# Design review: a minibinder against an ABM domain protein

The target was an ABM domain-containing protein from Thermoplasmatales.

Target sequence: MSEEIVNIGFFYDVKRGHESEFERQFSDVLRYLKENGKGIKDAKLYREVDSSQYLILSTWESVDAFREFVESEAFKSVTHSGAEILNGKPYHRIFLTHIPQ

Starting binder sequence: MSEAQKQLAIFRRALERAGRRLGPKHRKSFEALLAVLEELEERAAAGERGEGPPLSADEAIQMLMLAFLMAGDSKLLRAFLEEAPEEKKRAQ

Predicted starting complex, target first:
């Protein structure tokens, strides 16, 4: 199968001492999505070794609308609001999975 | 009205109730998330008019939850979730 799969990585620098709060927030969101949505697959939270840098990597079944949304000004403005537990603005990158023929 | 538009109306009411429960330190997060919700409402309406991609209720749910993650306001998220019960439970 030669389909390209879109992955979105979200990168966070979490303030020291707020790691458990951030991890709980991810768990609450993931639980809600699994109970109420059908499009999210395999979202995982990673923490860099010896740091409070985090990555959320997720795979999405419908990519065009999501790409447009995460690039929208409304979505980007949300990242400016998250200062309470973060050391600056989180950011995202969009990846295509290369599937060899 | 599409299913996405109905779901977003439920979410708007839940967000407004959650914002009223919390004090002013959550005002920035509330306003940012409301702006995202209004963007989703416009996308859903435009899709119904054929002026943009269709937006499903599942996609709207996912996008709003992603915005909550990016906002990083865990108390606002919890208040919102308490105010926004699943649509199926409300219909029962």
């Amino acid at each position: 199968m030669s389909e390209e799969i879109v992955n979105i990585g979200f990168f966070y620098d979490v303030k020291r001492g707020h790691e458990s709060e951030f991890e709980r927030q991810f768990s609450d969101v993931l639980r809600y999505l699994k109970e109420n949505g059908k499009g999210i697959k395999d979202a995982k939270l990673y923490r860099e070794v010896d740091s409070s840098q985090y990555l959320i990597l997720s795979t999405w079944e419908s990519v065009d609308a999501f790409r447009e949304f995460v690039e929208s000004e409304a979505f980007k403005s949300v990242t400016h609001s998250g200062a309470e537990i973060l050391n600056g603005k989180p950011y995202h990158r969009i990846f295509l999975t290369h599937i060899p023929q | 009205m599409s299913e996405a538009q109905k779901q977003l109306a439920i979410f708007r009411r839940a967000l407004e109730r959650a914002g009223r429960r919390l004090g002013p330190k959550h005002r920035k997060s509330f306003e940012a998330l409301l702006a995202v919700l209004e963007e989703l409402e416009e996308r859903a309406a435009a899709g119904e008019r054929g002026e943009g991609p269709p937006l499903s209720a599942d996609e709207a749910i996912q996008m709003l939850m992603l915005a909550f993650l990016m906002a990083g306001d865990s108390k606002l998220l919890r208040a919102f979730l308490e105010e926004a019960p699943e649509e199926k439970k409300r219909a029962q």

All structures and effects of sequence changes were predicted by computation, not measured.

## 1. Q62T

The Q62T mutant's predicted binding paralleled that of the starting design, which remained the baseline. On binder helix 3, Q62 had lain against target G39, W60 and F66. The shorter threonine kept only W60, and the binder lost a backbone hydrogen bond to target Q25 while gaining one to N36. Glutamine's reach appeared dispensable.

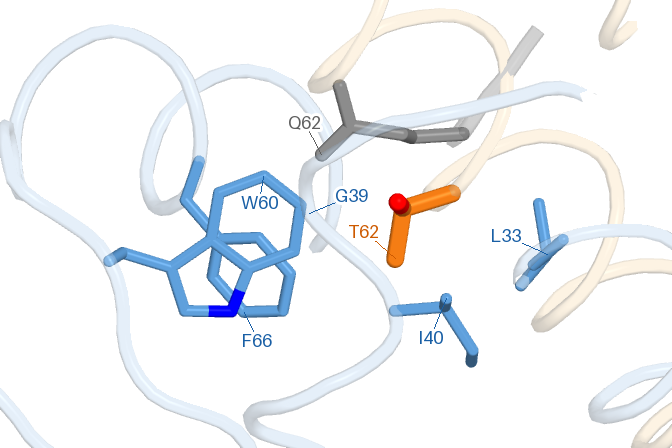
Q62T beside target G39, W60 and F66, with the old side chain gray, the new one orange and target residues blue. The close-ups each come from a single predicted structure, whose polar contacts are dashed; the text goes by what most predictions agree on, which may be fewer bonds.

## 2. L66F and A71S

Under L66F and A71S, the modelled interface became stronger, and this mutant became the baseline. On binder helix 3, L66 had contacted target F10 and F75, whereas phenylalanine met F10, L33, S58 and W60. Binder residue 71 only grazed the target before and after. A larger ring filling space against the target's strands was the likelier cause, although neither edit was tested alone.

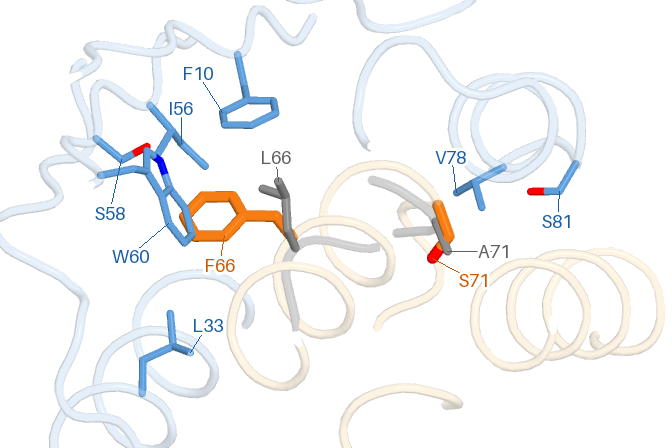
L66F and A71S with target F10, L33, S58, W60, V78 and S81.

## 3. I61V and F66Y

Through I61V and F66Y, predicted affinity fell, and neither edit was kept. On binder helix 3, residue 61 moved from target Y32 to L33, K38 and G39. The new tyrosine hydrogen-bonded to target S58 but lost L33. Burying a hydroxyl in largely nonpolar surroundings may have cost more than the bond returned, though this pair alone could not establish that.

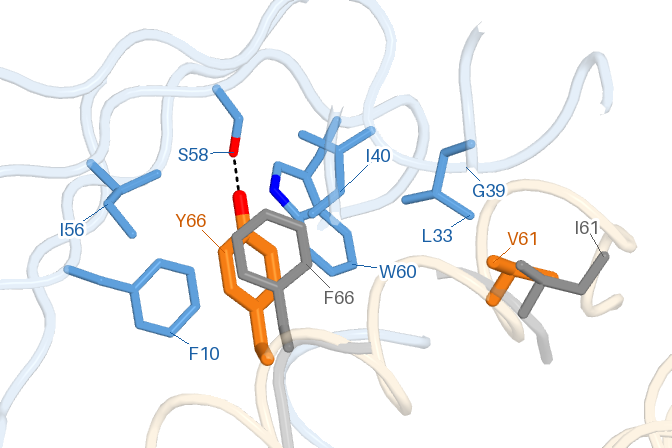
F66Y and I61V with target F10, L33, G39, S58 and W60.

## 4. Q62P

The binder with Q62P was predicted to outbind the baseline and replaced it. Proline retained glutamine's contacts with target L33 and W60 but not I40. Binder D58 lost a hydrogen bond to the target K38 backbone, while binder E86 no longer sat near the like-charged target E35. Since shortening to threonine had not helped, proline's rigid ring may have shaped the early part of helix 3 favorably.

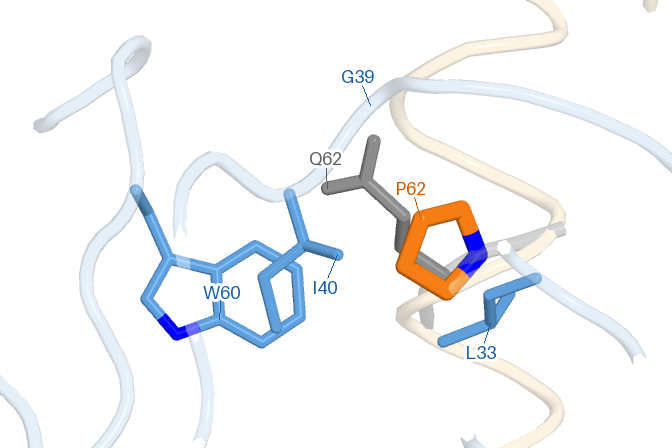
Q62P with target L33, G39, I40 and W60.

## 5. F68Y

For F68Y, predicted affinity was lower than the baseline's, and the edit was dropped. On binder helix 3, F68 had only brushed target Q25, and tyrosine found no lasting partner on the target. So small a change in contacts did not explain the decline.

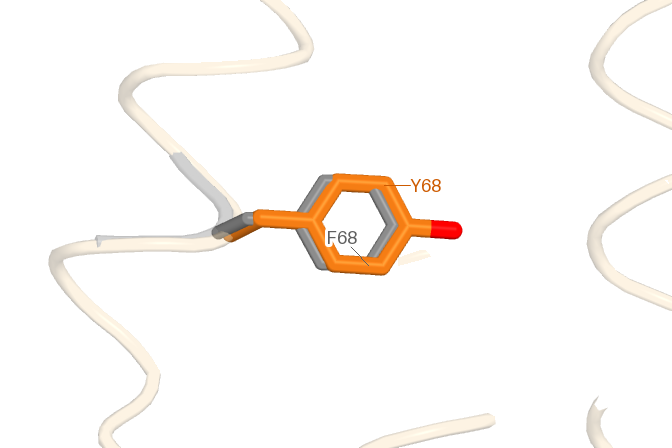
F68Y, with no target residue near enough to draw.

## 6. M65I and S74T

The M65I and S74T mutant's predicted binding fell far short of the baseline, which stood. On binder helix 3, M65 had spanned target V29, Y32 and L33, but isoleucine reached only L33. On helix 4, threonine lost serine's hydrogen bond to target E21, keeping Q25 and adding I85. Both new side chains branch near the backbone, which helices tend to disfavor, so either could have contributed.

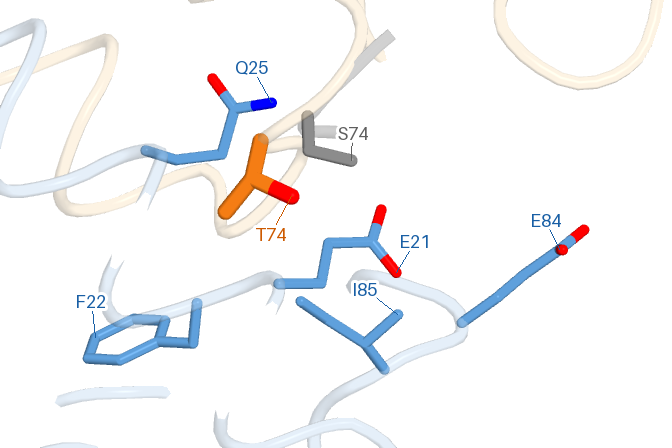
S74T with target E21, Q25 and I85.

## 7. L33I and L69F

Under L33I and L69F, the computed interface became much weaker, and both edits were discarded. On binder helix 2, I33 made firmer contact with target V78. On helix 3, L69 had nestled against target Q25, F26 and V29, and phenylalanine added Y12, F22 and I56. However, the salt bridge from binder K75 to target E84 disappeared, as did binder L77's contact with target V29. The bulkier ring may have displaced neighboring parts of the interface.

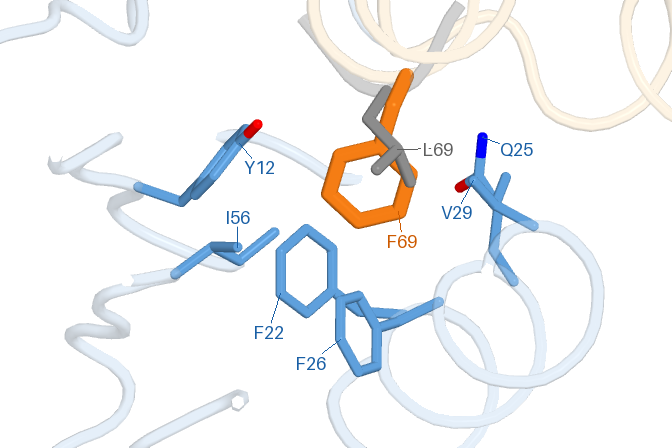
L69F with target Y12, F22, Q25, F26, V29 and I56.

## 8. E39I

Editing the binder through E39I lowered its expected affinity, so glutamate stayed. Both side chains at this helix 2 position touched target A74, but binder R43 no longer rested against target E68 in the mutant. Glutamate may have helped orient that arginine, one helical turn away.

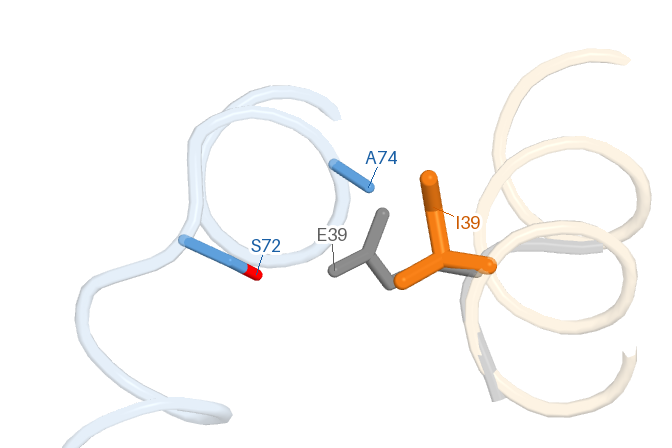
E39I with target S72 and A74.

## 9. A67V and L69E

The binder with A67V and L69E was predicted to underperform the baseline by a wide margin and was set aside. On binder helix 3, A67 had touched target F75, and L69 had met Q25, F26 and V29. The mutant could not be placed reliably, leaving its contacts unknown. A buried charge at 69 was a plausible cause, as was crowding at 67.

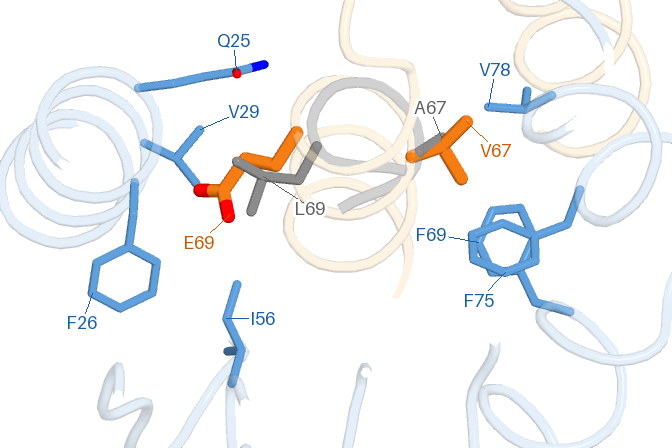
L69E and A67V laid onto the baseline's pose, with target Q25, F26, V29 and F75.

## 10. L40N and K75R

For L40N with K75R, computed affinity was far lower, and the baseline was retained. L40 on binder helix 2 had leaned on target F69, while K75 on helix 4 had formed a salt bridge with target E84. No dependable bound arrangement emerged. Because arginine preserved the charge, placing polar asparagine beside an aromatic ring seemed the more damaging edit, but this remained an inference.

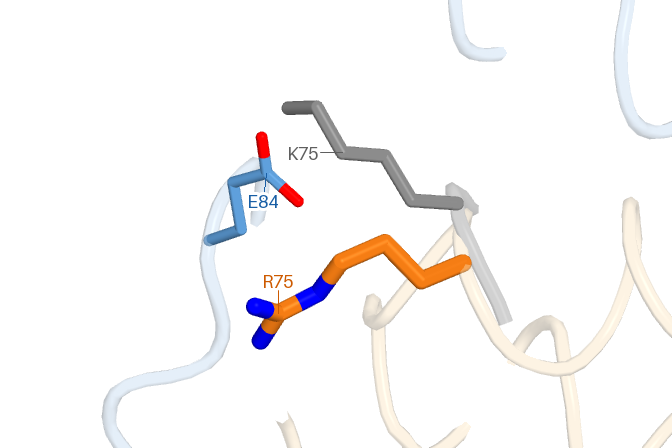
K75R with target E84.

## 11. V36L and S71N

The V36L and S71N mutant's predicted binding was on a par with the baseline, so neither edit was adopted. On binder helix 2, leucine kept valine's contact with target F69 and exchanged A74 for F75 and V78. On helix 3, asparagine hydrogen-bonded to target S81 and the V78 backbone, where serine had hardly reached. Losses elsewhere, including binder E59's hydrogen bond to target S62, may have offset these gains.

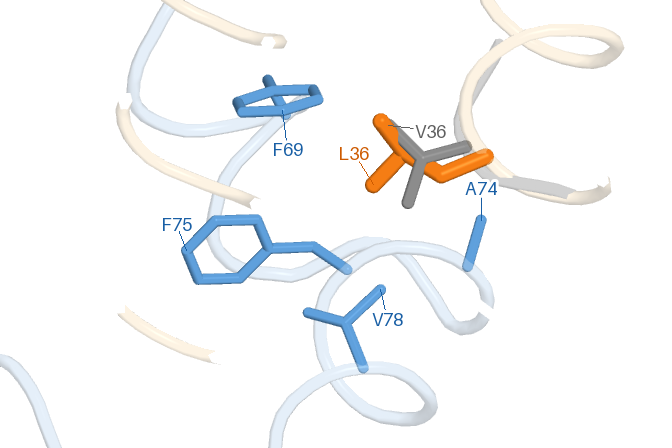
V36L with target F69, A74, F75 and V78.

## 12. L69A

Under L69A, the modelled interface became far weaker, and leucine was retained. Alanine lost target F26 and only skimmed Q25 and V29. More distant contacts with target A74, S81 and E84 also went. This lone edit suggested that leucine's nonpolar bulk helped seat the whole binder.

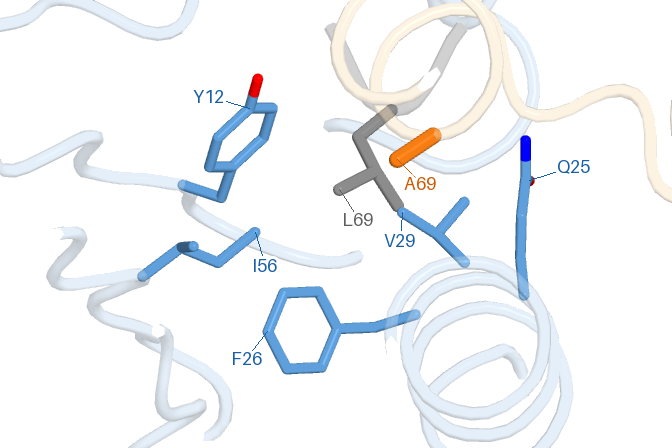
L69A with target Q25, F26 and V29.

## 13. M63F and M65R

Through M63F and M65R, predicted affinity fell sharply, and the baseline held. On binder helix 3, M63 had contacted target A65, F66 and F69, while M65 had covered target V29, Y32 and L33. The mutant's placement was too uncertain to read contacts from. A rigid ring or a charge could each have disrupted a nonpolar patch that flexible methionine had fitted.

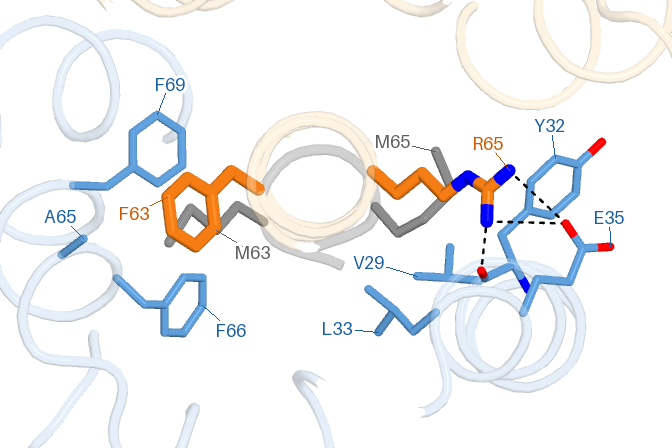
M63F and M65R with target V29, Y32, L33, A65, F66 and F69.

## 14. I61V

The binder with I61V matched the baseline in predicted binding, and the edit was not carried forward. Isoleucine had sat loosely near target Y32, L33 and N36, whereas valine settled against Y32. This tolerance pointed to F66Y as the liability in mutant 3, although that mutant had lacked binder P62.

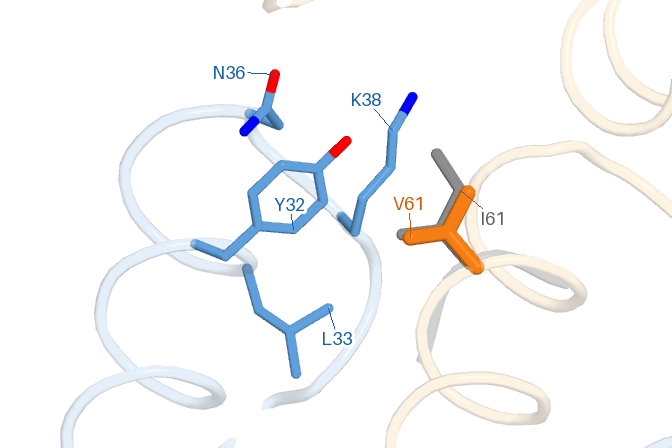
I61V with target Y32, L33, N36 and K38.

## 15. L64M and P85K

For L64M with P85K, predicted affinity was higher, and this mutant became the baseline. Residue 64 on binder helix 3 had no persistent target contact in either form. On helix 4, lysine lost proline's glancing contact with target Y32, while nearby binder K88 gained a hydrogen bond to target N36. Removing proline may have regularized that helix, or methionine may have improved internal packing. Direct contacts at the edited positions did not explain the gain.

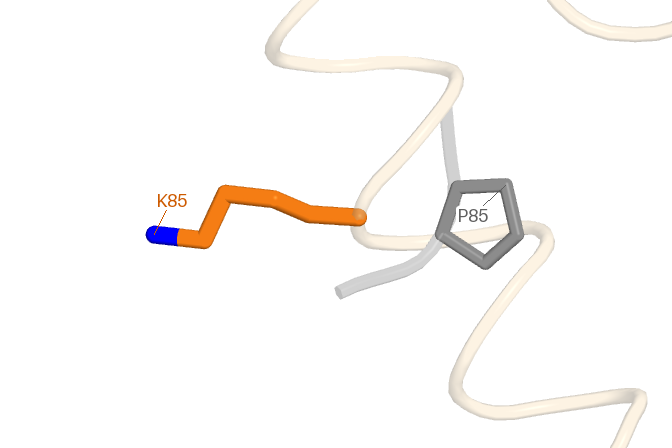
P85K, with no target residue near enough to draw.

## 16. L69G and G72Y

The L69G and G72Y mutant underperformed the baseline in predicted binding and was not kept. Glycine gave up leucine's packing against target Q25, F26 and V29, making only a backbone hydrogen bond to Q25. In the adjacent binder loop, where G72 had made only faint contact, tyrosine reached target Y12, F22, G82, I85 and L86. The ring may have partly compensated for the missing leucine, but it was never tested alone.

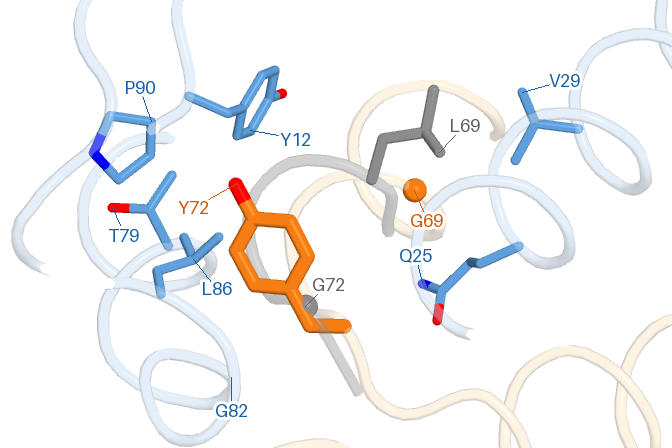
G72Y and L69G with target Y12, Q25, V29, G82 and L86.

## 17. V36F and R78Y

Under V36F and R78Y, the computed interface became weaker, leaving the baseline unchanged. On binder helix 2, phenylalanine kept target F69 and A74 and added F75. On helix 4, tyrosine replaced arginine's salt bridge to target D28 with a hydrogen bond and lost contact with the like-charged R24. The missing charge pair, crowding at 36, or both could have been responsible.

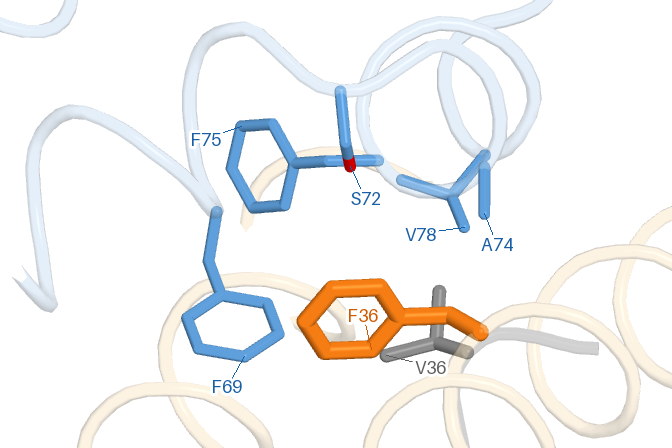
V36F with target F69, A74 and F75.

## The final design and what the predictions favored

Mutant 15 was the best design, with predicted binding far better than the start. It carried Q62P, L64M, L66F, A71S and P85K.

Final binder sequence: MSEAQKQLAIFRRALERAGRRLGPKHRKSFEALLAVLEELEERAAAGERGEGPPLSADEAIPMMMFAFLMSGDSKLLRAFLEEAKEEKKRAQ

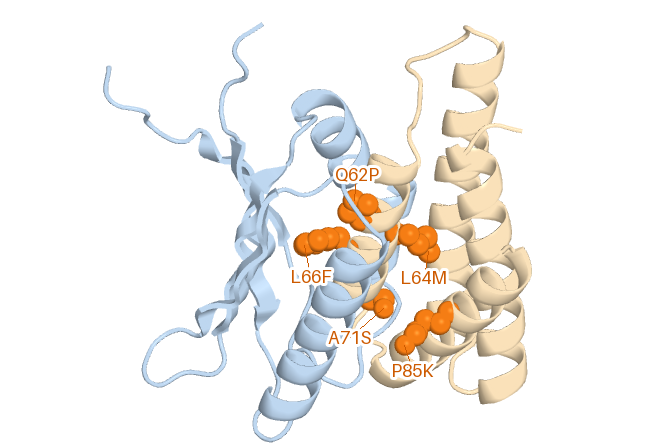
The final complex, with the target pale blue, the binder pale orange and side chains that differ from the start as orange spheres.

The predictions favored a closely fitted nonpolar face on binder helix 3. Leucine at 69, against target Q25, F26 and V29, had the clearest support: alanine alone was very costly, and mutants carrying phenylalanine, glutamate or glycine there also fared worse. Proline was preferred at binder position 62, beside target L33 and W60. Phenylalanine appeared best at binder position 66, against target F10, S58 and W60, though that evidence came from paired edits. Binder M63, M65, A67 and the untested M70 completed this face.

Around it, the favored design kept binder V36 and L40 against target F69, along with binder E39 near target A74. Polar links joined binder S74 to target E21, binder R78 to target D28, and binder K88 to target N36. Binder M64 and K85 were supported only as a pair, while valine at 61, or leucine at 36 with asparagine at 71, was tolerated.

The predictions argued against charged or polar groups on the nonpolar contact face, tyrosine at binder position 68 and isoleucine at 39. Extra contacts were no guarantee of improvement, since several mutants gained them at the edited site while losing established ones elsewhere.